# Antibody recognition of a commelinid protein

The target was a commelinid protein annotated as angiotensin-converting enzyme 2, or possibly one domain of it.

Target sequence: MGESSSASYIRMVQHLIEQCLLFHMSKDECIEALSKHANIKPVITSTVWKELEKENKEFFRAYMKDQEEKALEMEAMERIQKMLAEYAAKDPDNED

Starting antibody Fv, with heavy (HC) and light (LC) chains each numbered sequentially: VH: QVHLVQSGAEVKEPGSSVTVSCKASGGTLFTDGFSWVRQAPGQGLEWMGGILPILEVATSAQRFQGRVTFTADESTTTVYMDLSSLRSDDTAVYYCARLTTFRSGGFGLTLLRRLDSWGQGTLVTVSS VL: EIVMTQSPATLSLSSGERATLSCRASRSIGTAVAWYQQKPGQAPRLLIYDASKLATGFSARFAGSGSGTEFTLTISSLQSEDSAIYYCQQENVFPPITFGQGTKVEIK

All structures and binding changes described here were computational predictions, not experimental observations.

## The third loops of both chains

The HC Phe102Gly mutant ranked level with the starting design, which remained the running best. Neither residue made lasting contact with the target, so the aromatic ring appeared dispensable.

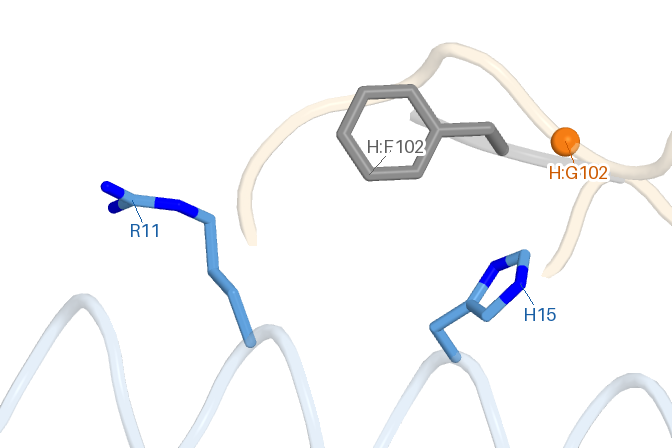
HC Phe102Gly near target Arg11 and His15, with the old side chain in gray, the new in orange and target residues in blue. Dashes in these pictures mark polar contacts in a single prediction; some don't hold up in repeat predictions, and the text doesn't count them.

HC Arg103Lys was predicted to be neutral and was not kept. Arginine had only grazed target Arg11, whereas lysine lay against target Glu18 and formed a salt bridge. The cost of shedding water from both charges may have offset their attraction.

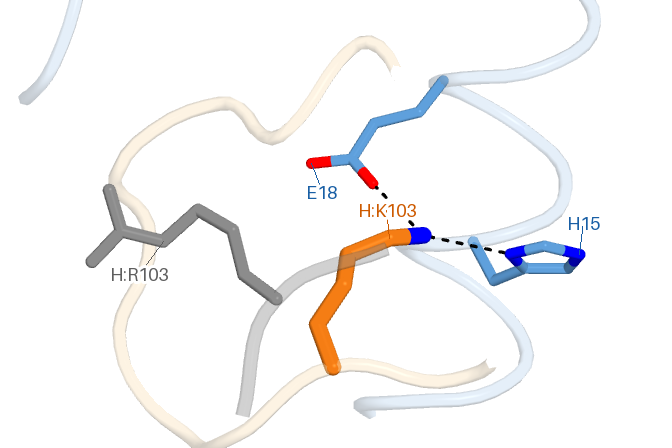
HC Arg103Lys with target His15 and Glu18.

LC Phe94Leu gave a better predicted binder and became the running best. Phenylalanine had rested on target Leu22 and Phe23, with a backbone hydrogen bond to His24. Leucine instead met target Ala62, Tyr63 and Asp66. LC Val93 took over the bond to His24, and both it and HC Leu99 gained contact with target Leu22. The smaller side chain seemingly let the loop reach another helical patch while other residues covered the old one.

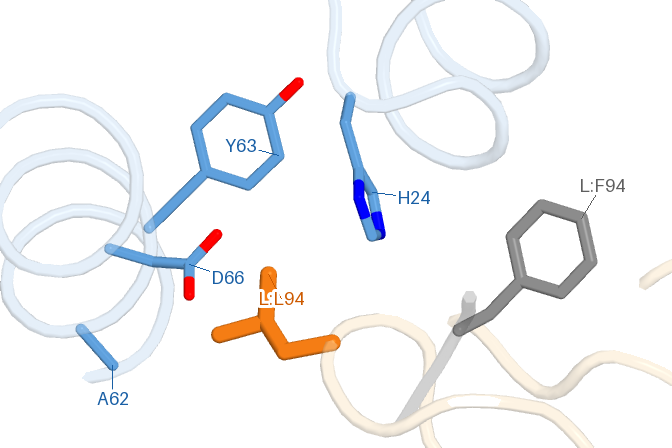
LC Phe94Leu with target His24, Ala62, Tyr63 and Asp66, the old binder overlaid on the new pose.

The double mutant HC Arg103Gln and HC Gly108Asp ranked about the same and was set aside. In the running best, HC Arg103 now formed a salt bridge with target Glu18; glutamine merely brushed Glu18 and Gln14. The aspartate, replacing a glycine near target Asn56, approached the like charge of target Glu55. Both changes looked unfavorable, and the contacts did not explain their tolerance.

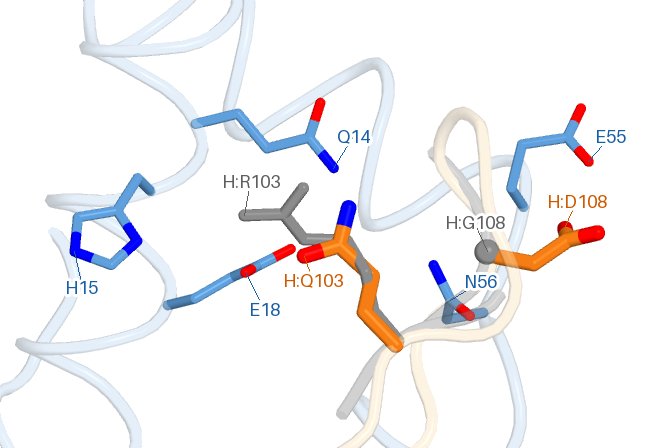
HC Arg103Gln and Gly108Asp with target Gln14, His15, Glu18, Glu55 and Asn56.

## CDR-H1 and CDR-L3

HC Phe34Ile was predicted to be beneficial and joined LC Phe94Leu in the running best. Neither side chain engaged the target steadily, so direct contacts offered no explanation. Altered packing beneath the antibody's loops was one possibility.

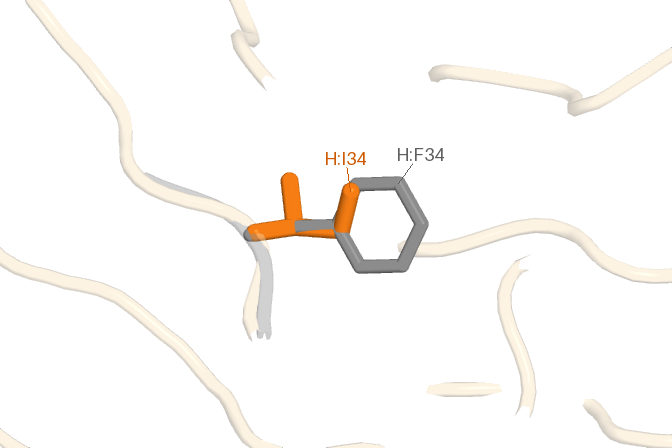
HC Phe34Ile, with no target residue close enough to be drawn.

With LC Val93Ile, the ranking hardly moved, and valine stayed. Isoleucine preserved the contacts with target Leu22 and Phe59 and the backbone hydrogen bond to His24, while also reaching Leu21 and Tyr63. Valine apparently covered enough of this hydrophobic patch already.

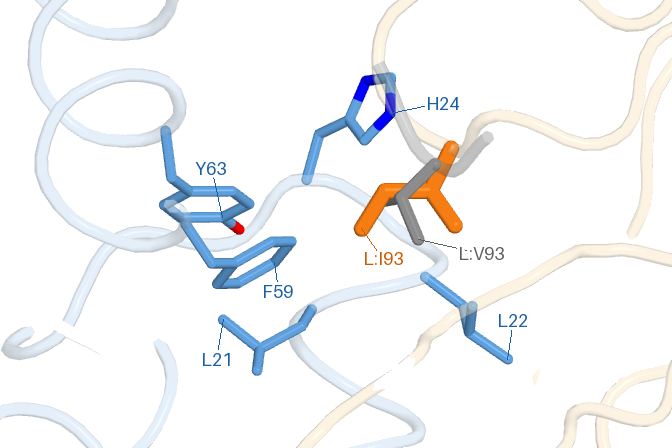
LC Val93Ile with target Leu21, Leu22, His24, Phe59 and Tyr63.

## CDR-H2 and neighboring CDR-H1

Combining HC Leu55Tyr with HC Thr59Pro produced a far poorer predicted binder, and both edits were dropped. Leucine had touched target Ala33 and Leu34; tyrosine additionally reached Leu16, Cys20, Met25 and His37. Proline, like threonine, lay against target Phe23. Meanwhile, HC Thr31 and Asp32 lost their hydrogen bonds to target His15, and HC Thr31 left target Leu16. The bulky ring may have displaced CDR-H1 from the target, or proline may have strained the backbone; neither edit was tested alone.

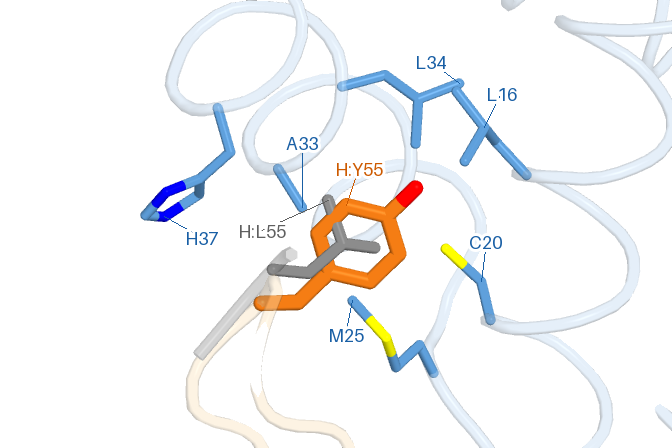
HC Leu55Tyr with target Leu16, Cys20, Met25, Ala33, Leu34 and His37.

HC Ile51Val made no appreciable predicted difference and was not adopted. Both residues only skimmed target Phe23, suggesting that the missing methyl group had contributed little.

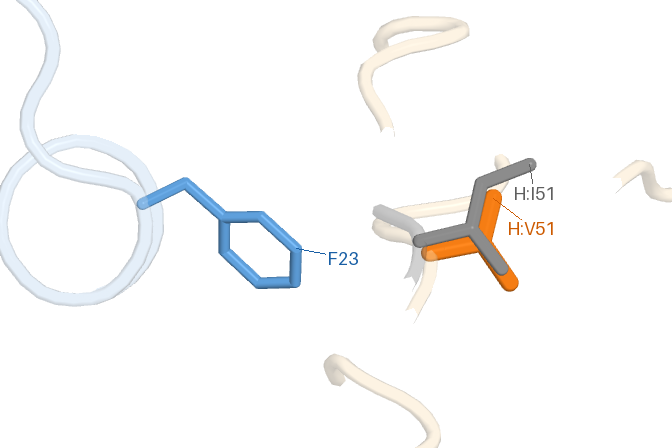
HC Ile51Val with target Phe23.

The HC Ile54Val mutant ranked alongside the running best without replacing it. Either side chain made glancing contact with target Leu16 and His37. A contact gained between HC Thr101 and target Leu22 brought no evident advantage.

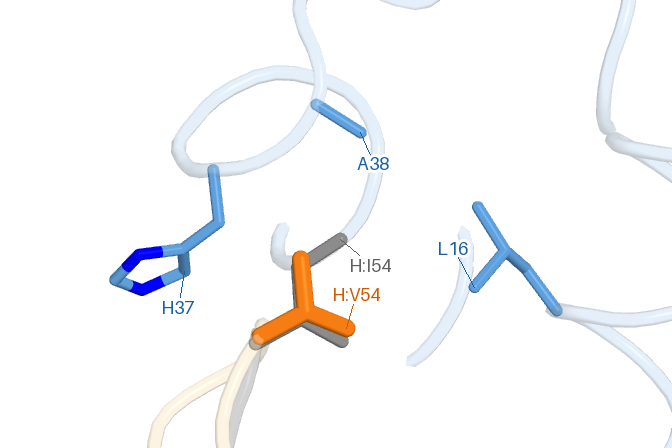
HC Ile54Val with target Leu16, His37 and Ala38.

HC Gly33His was predicted to be deleterious and was discarded. Glycine's backbone hydrogen bond to target Gln19 gave way to histidine's contact with target Phe23. HC Leu99 lost touch with target Leu22 and Phe23, as did LC Val93 with Leu22. Having no side chain probably allowed a close approach that the ring obstructed.

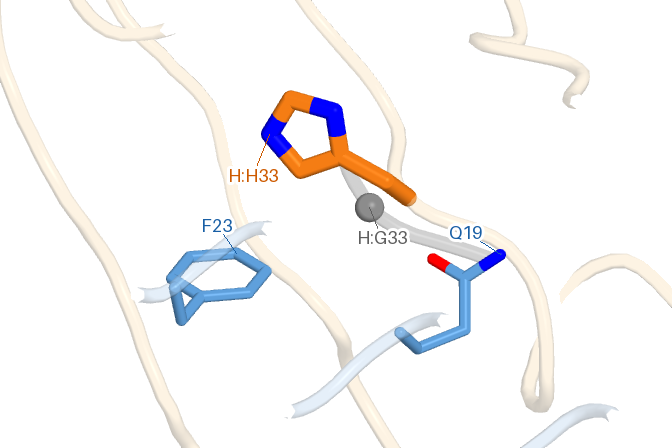
HC Gly33His with target Gln19 and Phe23.

## The tip of CDR-H3

HC Phe107Arg ranked about equal to the running best, which kept its phenylalanine. That residue had contacted target Ile10, Gln14, Glu51, Leu52 and Glu55, with a backbone hydrogen bond to Asn56. Arginine found no steady partner, and the bond from HC Gly106 to target Gln14 also vanished. Such tolerance suggested that the tip contributed less than its broad footprint implied.

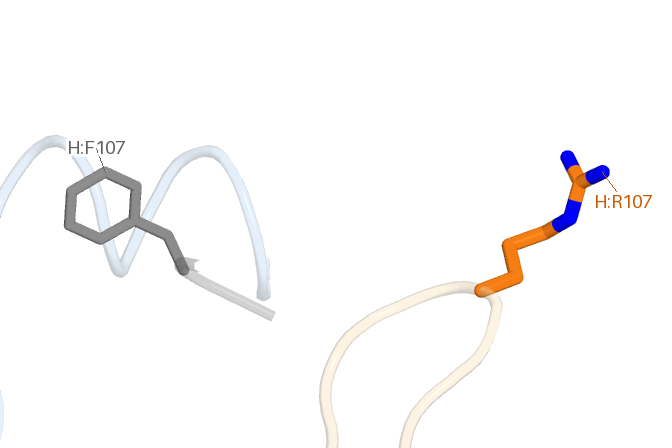
HC Phe107Arg, the old binder overlaid on the new pose, with no target residue near enough to show.

For HC Gly106Arg, the prediction was neutral, and the edit was not retained. The hydrogen bond to target Gln14 survived, as a backbone interaction can when a side chain changes. HC Arg103 came near the similarly charged target Arg11 without an apparent net penalty.

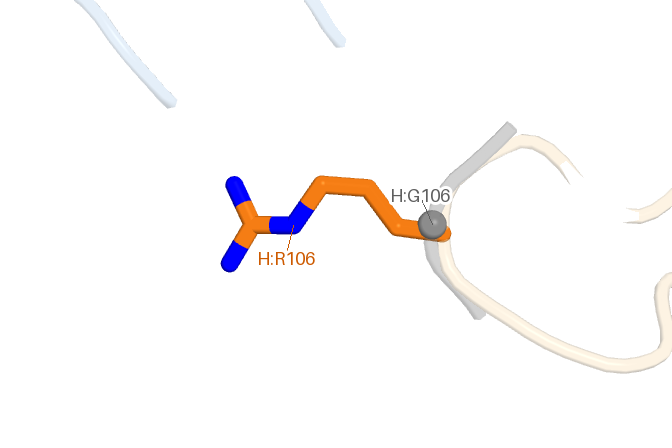
HC Gly106Arg, with no target residue within drawing range.

## CDR-H2 and CDR-H3 around the target's first helix

HC Val57Leu ranked far lower and was rejected. Both residues contacted target Phe23 and Met25. HC Leu99 lost its contact with Phe23, while HC Thr101 and Leu109 gained others. These shifts did not readily explain so large a drop, but the longer, differently branched leucine may have fitted poorly in a tight space.

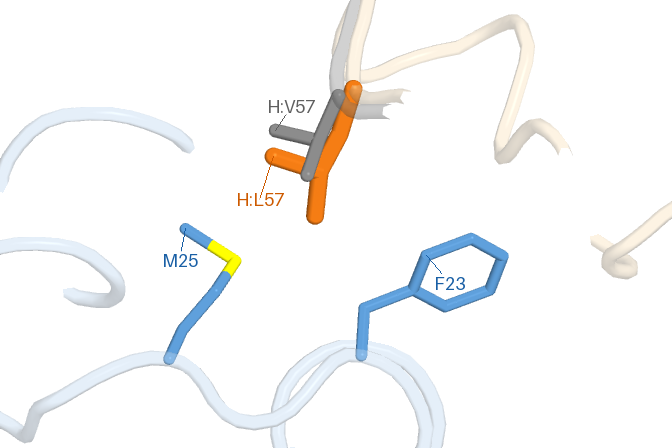
HC Val57Leu with target Phe23 and Met25.

Together, HC Gly106Glu and HC Arg114Lys ranked higher, and both entered the running best. Glutamate gave up glycine's backbone hydrogen bond to target Gln14, and HC position 114 had no stable target contact before or after. Elsewhere, HC Leu99 gained a backbone hydrogen bond to target Gln19, and HC Thr101 settled against target Glu18 and hydrogen-bonded to it. HC Leu99 left target Phe23, and HC Phe107 left target Gln14 and Glu51. The benefit plausibly came from reseating CDR-H3, though neither edit could be credited individually.

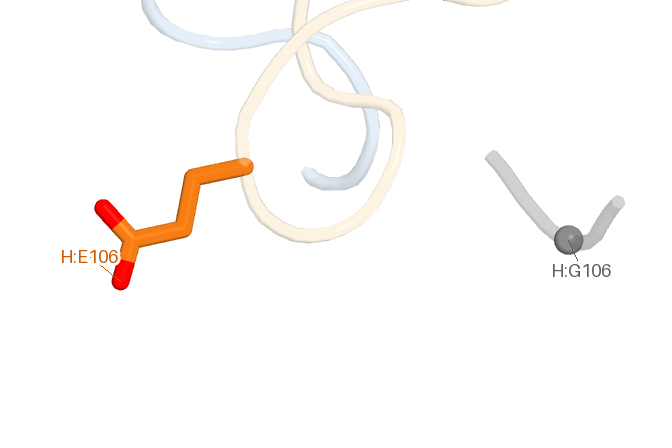
HC Gly106Glu, the old binder overlaid on the new pose, with no target residue close enough to appear.

The HC Leu52Ile mutant was a poorer predicted binder, so leucine stayed. Both isomers touched target Gln19 and Phe23, but HC Leu99 lost its backbone hydrogen bond to Gln19. Branching nearer the backbone may have disturbed that glutamine's position.

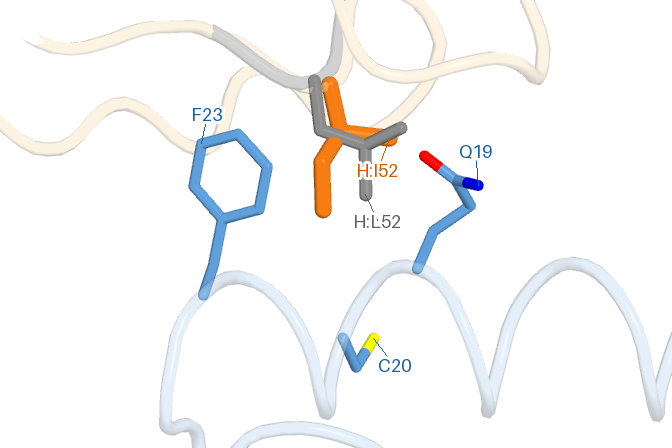
HC Leu52Ile with target Gln19, Cys20 and Phe23.

HC Arg113Val was predicted to be strongly deleterious and was not carried forward. Valine retained arginine's contact with target Leu22, yet hydrogen bonds disappeared between HC Leu99 and target Gln19, HC Arg103 and target Asn56, and LC Val93 and target His24. The long, charged arginine may have organized loops of both chains in a way valine could not.

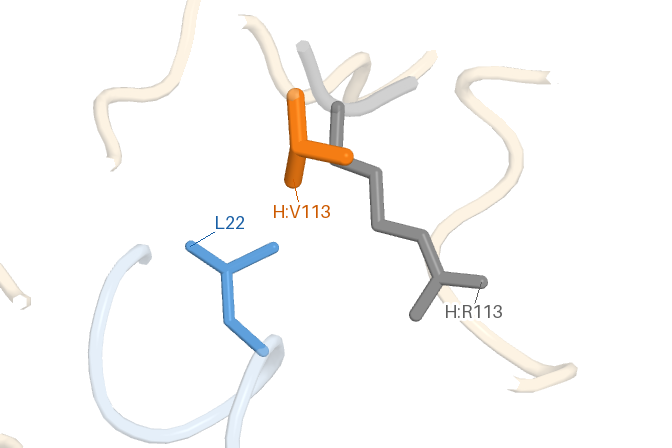
HC Arg113Val with target Leu22.

## The interface as a whole

The best design overall combined LC Phe94Leu with HC Phe34Ile, Gly106Glu and Arg114Lys. It was a far better predicted binder than the start, with a confidently modelled interface.

Its sequence: VH: QVHLVQSGAEVKEPGSSVTVSCKASGGTLFTDGISWVRQAPGQGLEWMGGILPILEVATSAQRFQGRVTFTADESTTTVYMDLSSLRSDDTAVYYCARLTTFRSGEFGLTLLRKLDSWGQGTLVTVSS VL: EIVMTQSPATLSLSSGERATLSCRASRSIGTAVAWYQQKPGQAPRLLIYDASKLATGFSARFAGSGSGTEFTLTISSLQSEDSAIYYCQQENVLPPITFGQGTKVEIK

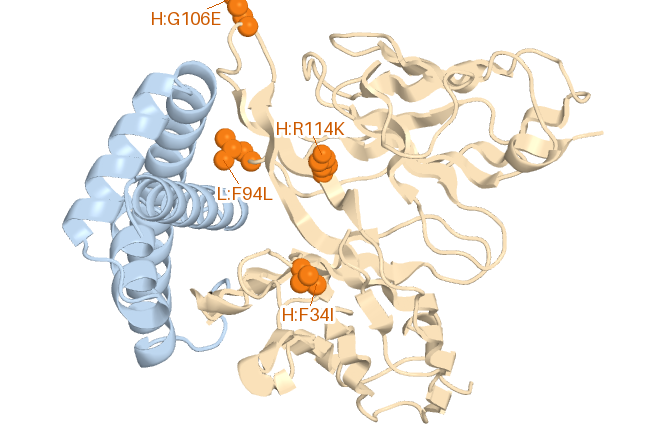
The whole final complex, with the target pale blue, the binder pale orange and side chains differing from the start as orange spheres.

The predictions favored closely fitted aliphatic side chains around target Leu22, Phe23 and Met25, supplied by HC Leu52, Val57 and Leu99 and by valine or isoleucine at LC 93. They preferred leucine at LC 94, facing target Tyr63, along with glycine at HC 33, isoleucine at HC 34 and arginine at HC 113. Hydrogen bonds to target His15, Glu18, Gln19 and His24 framed this hydrophobic center, and the paired HC Glu106 and Lys114 appeared to help indirectly.

The changes to avoid, by these predictions, were added bulk at HC 33 or 57, altered branching at HC 52, a short hydrophobic residue at HC 113, and tyrosine at HC 55 combined with proline at HC 59. The CDR-H3 tip tolerated varied chemistry, whereas beside target Phe23 even conservative substitutions could be costly.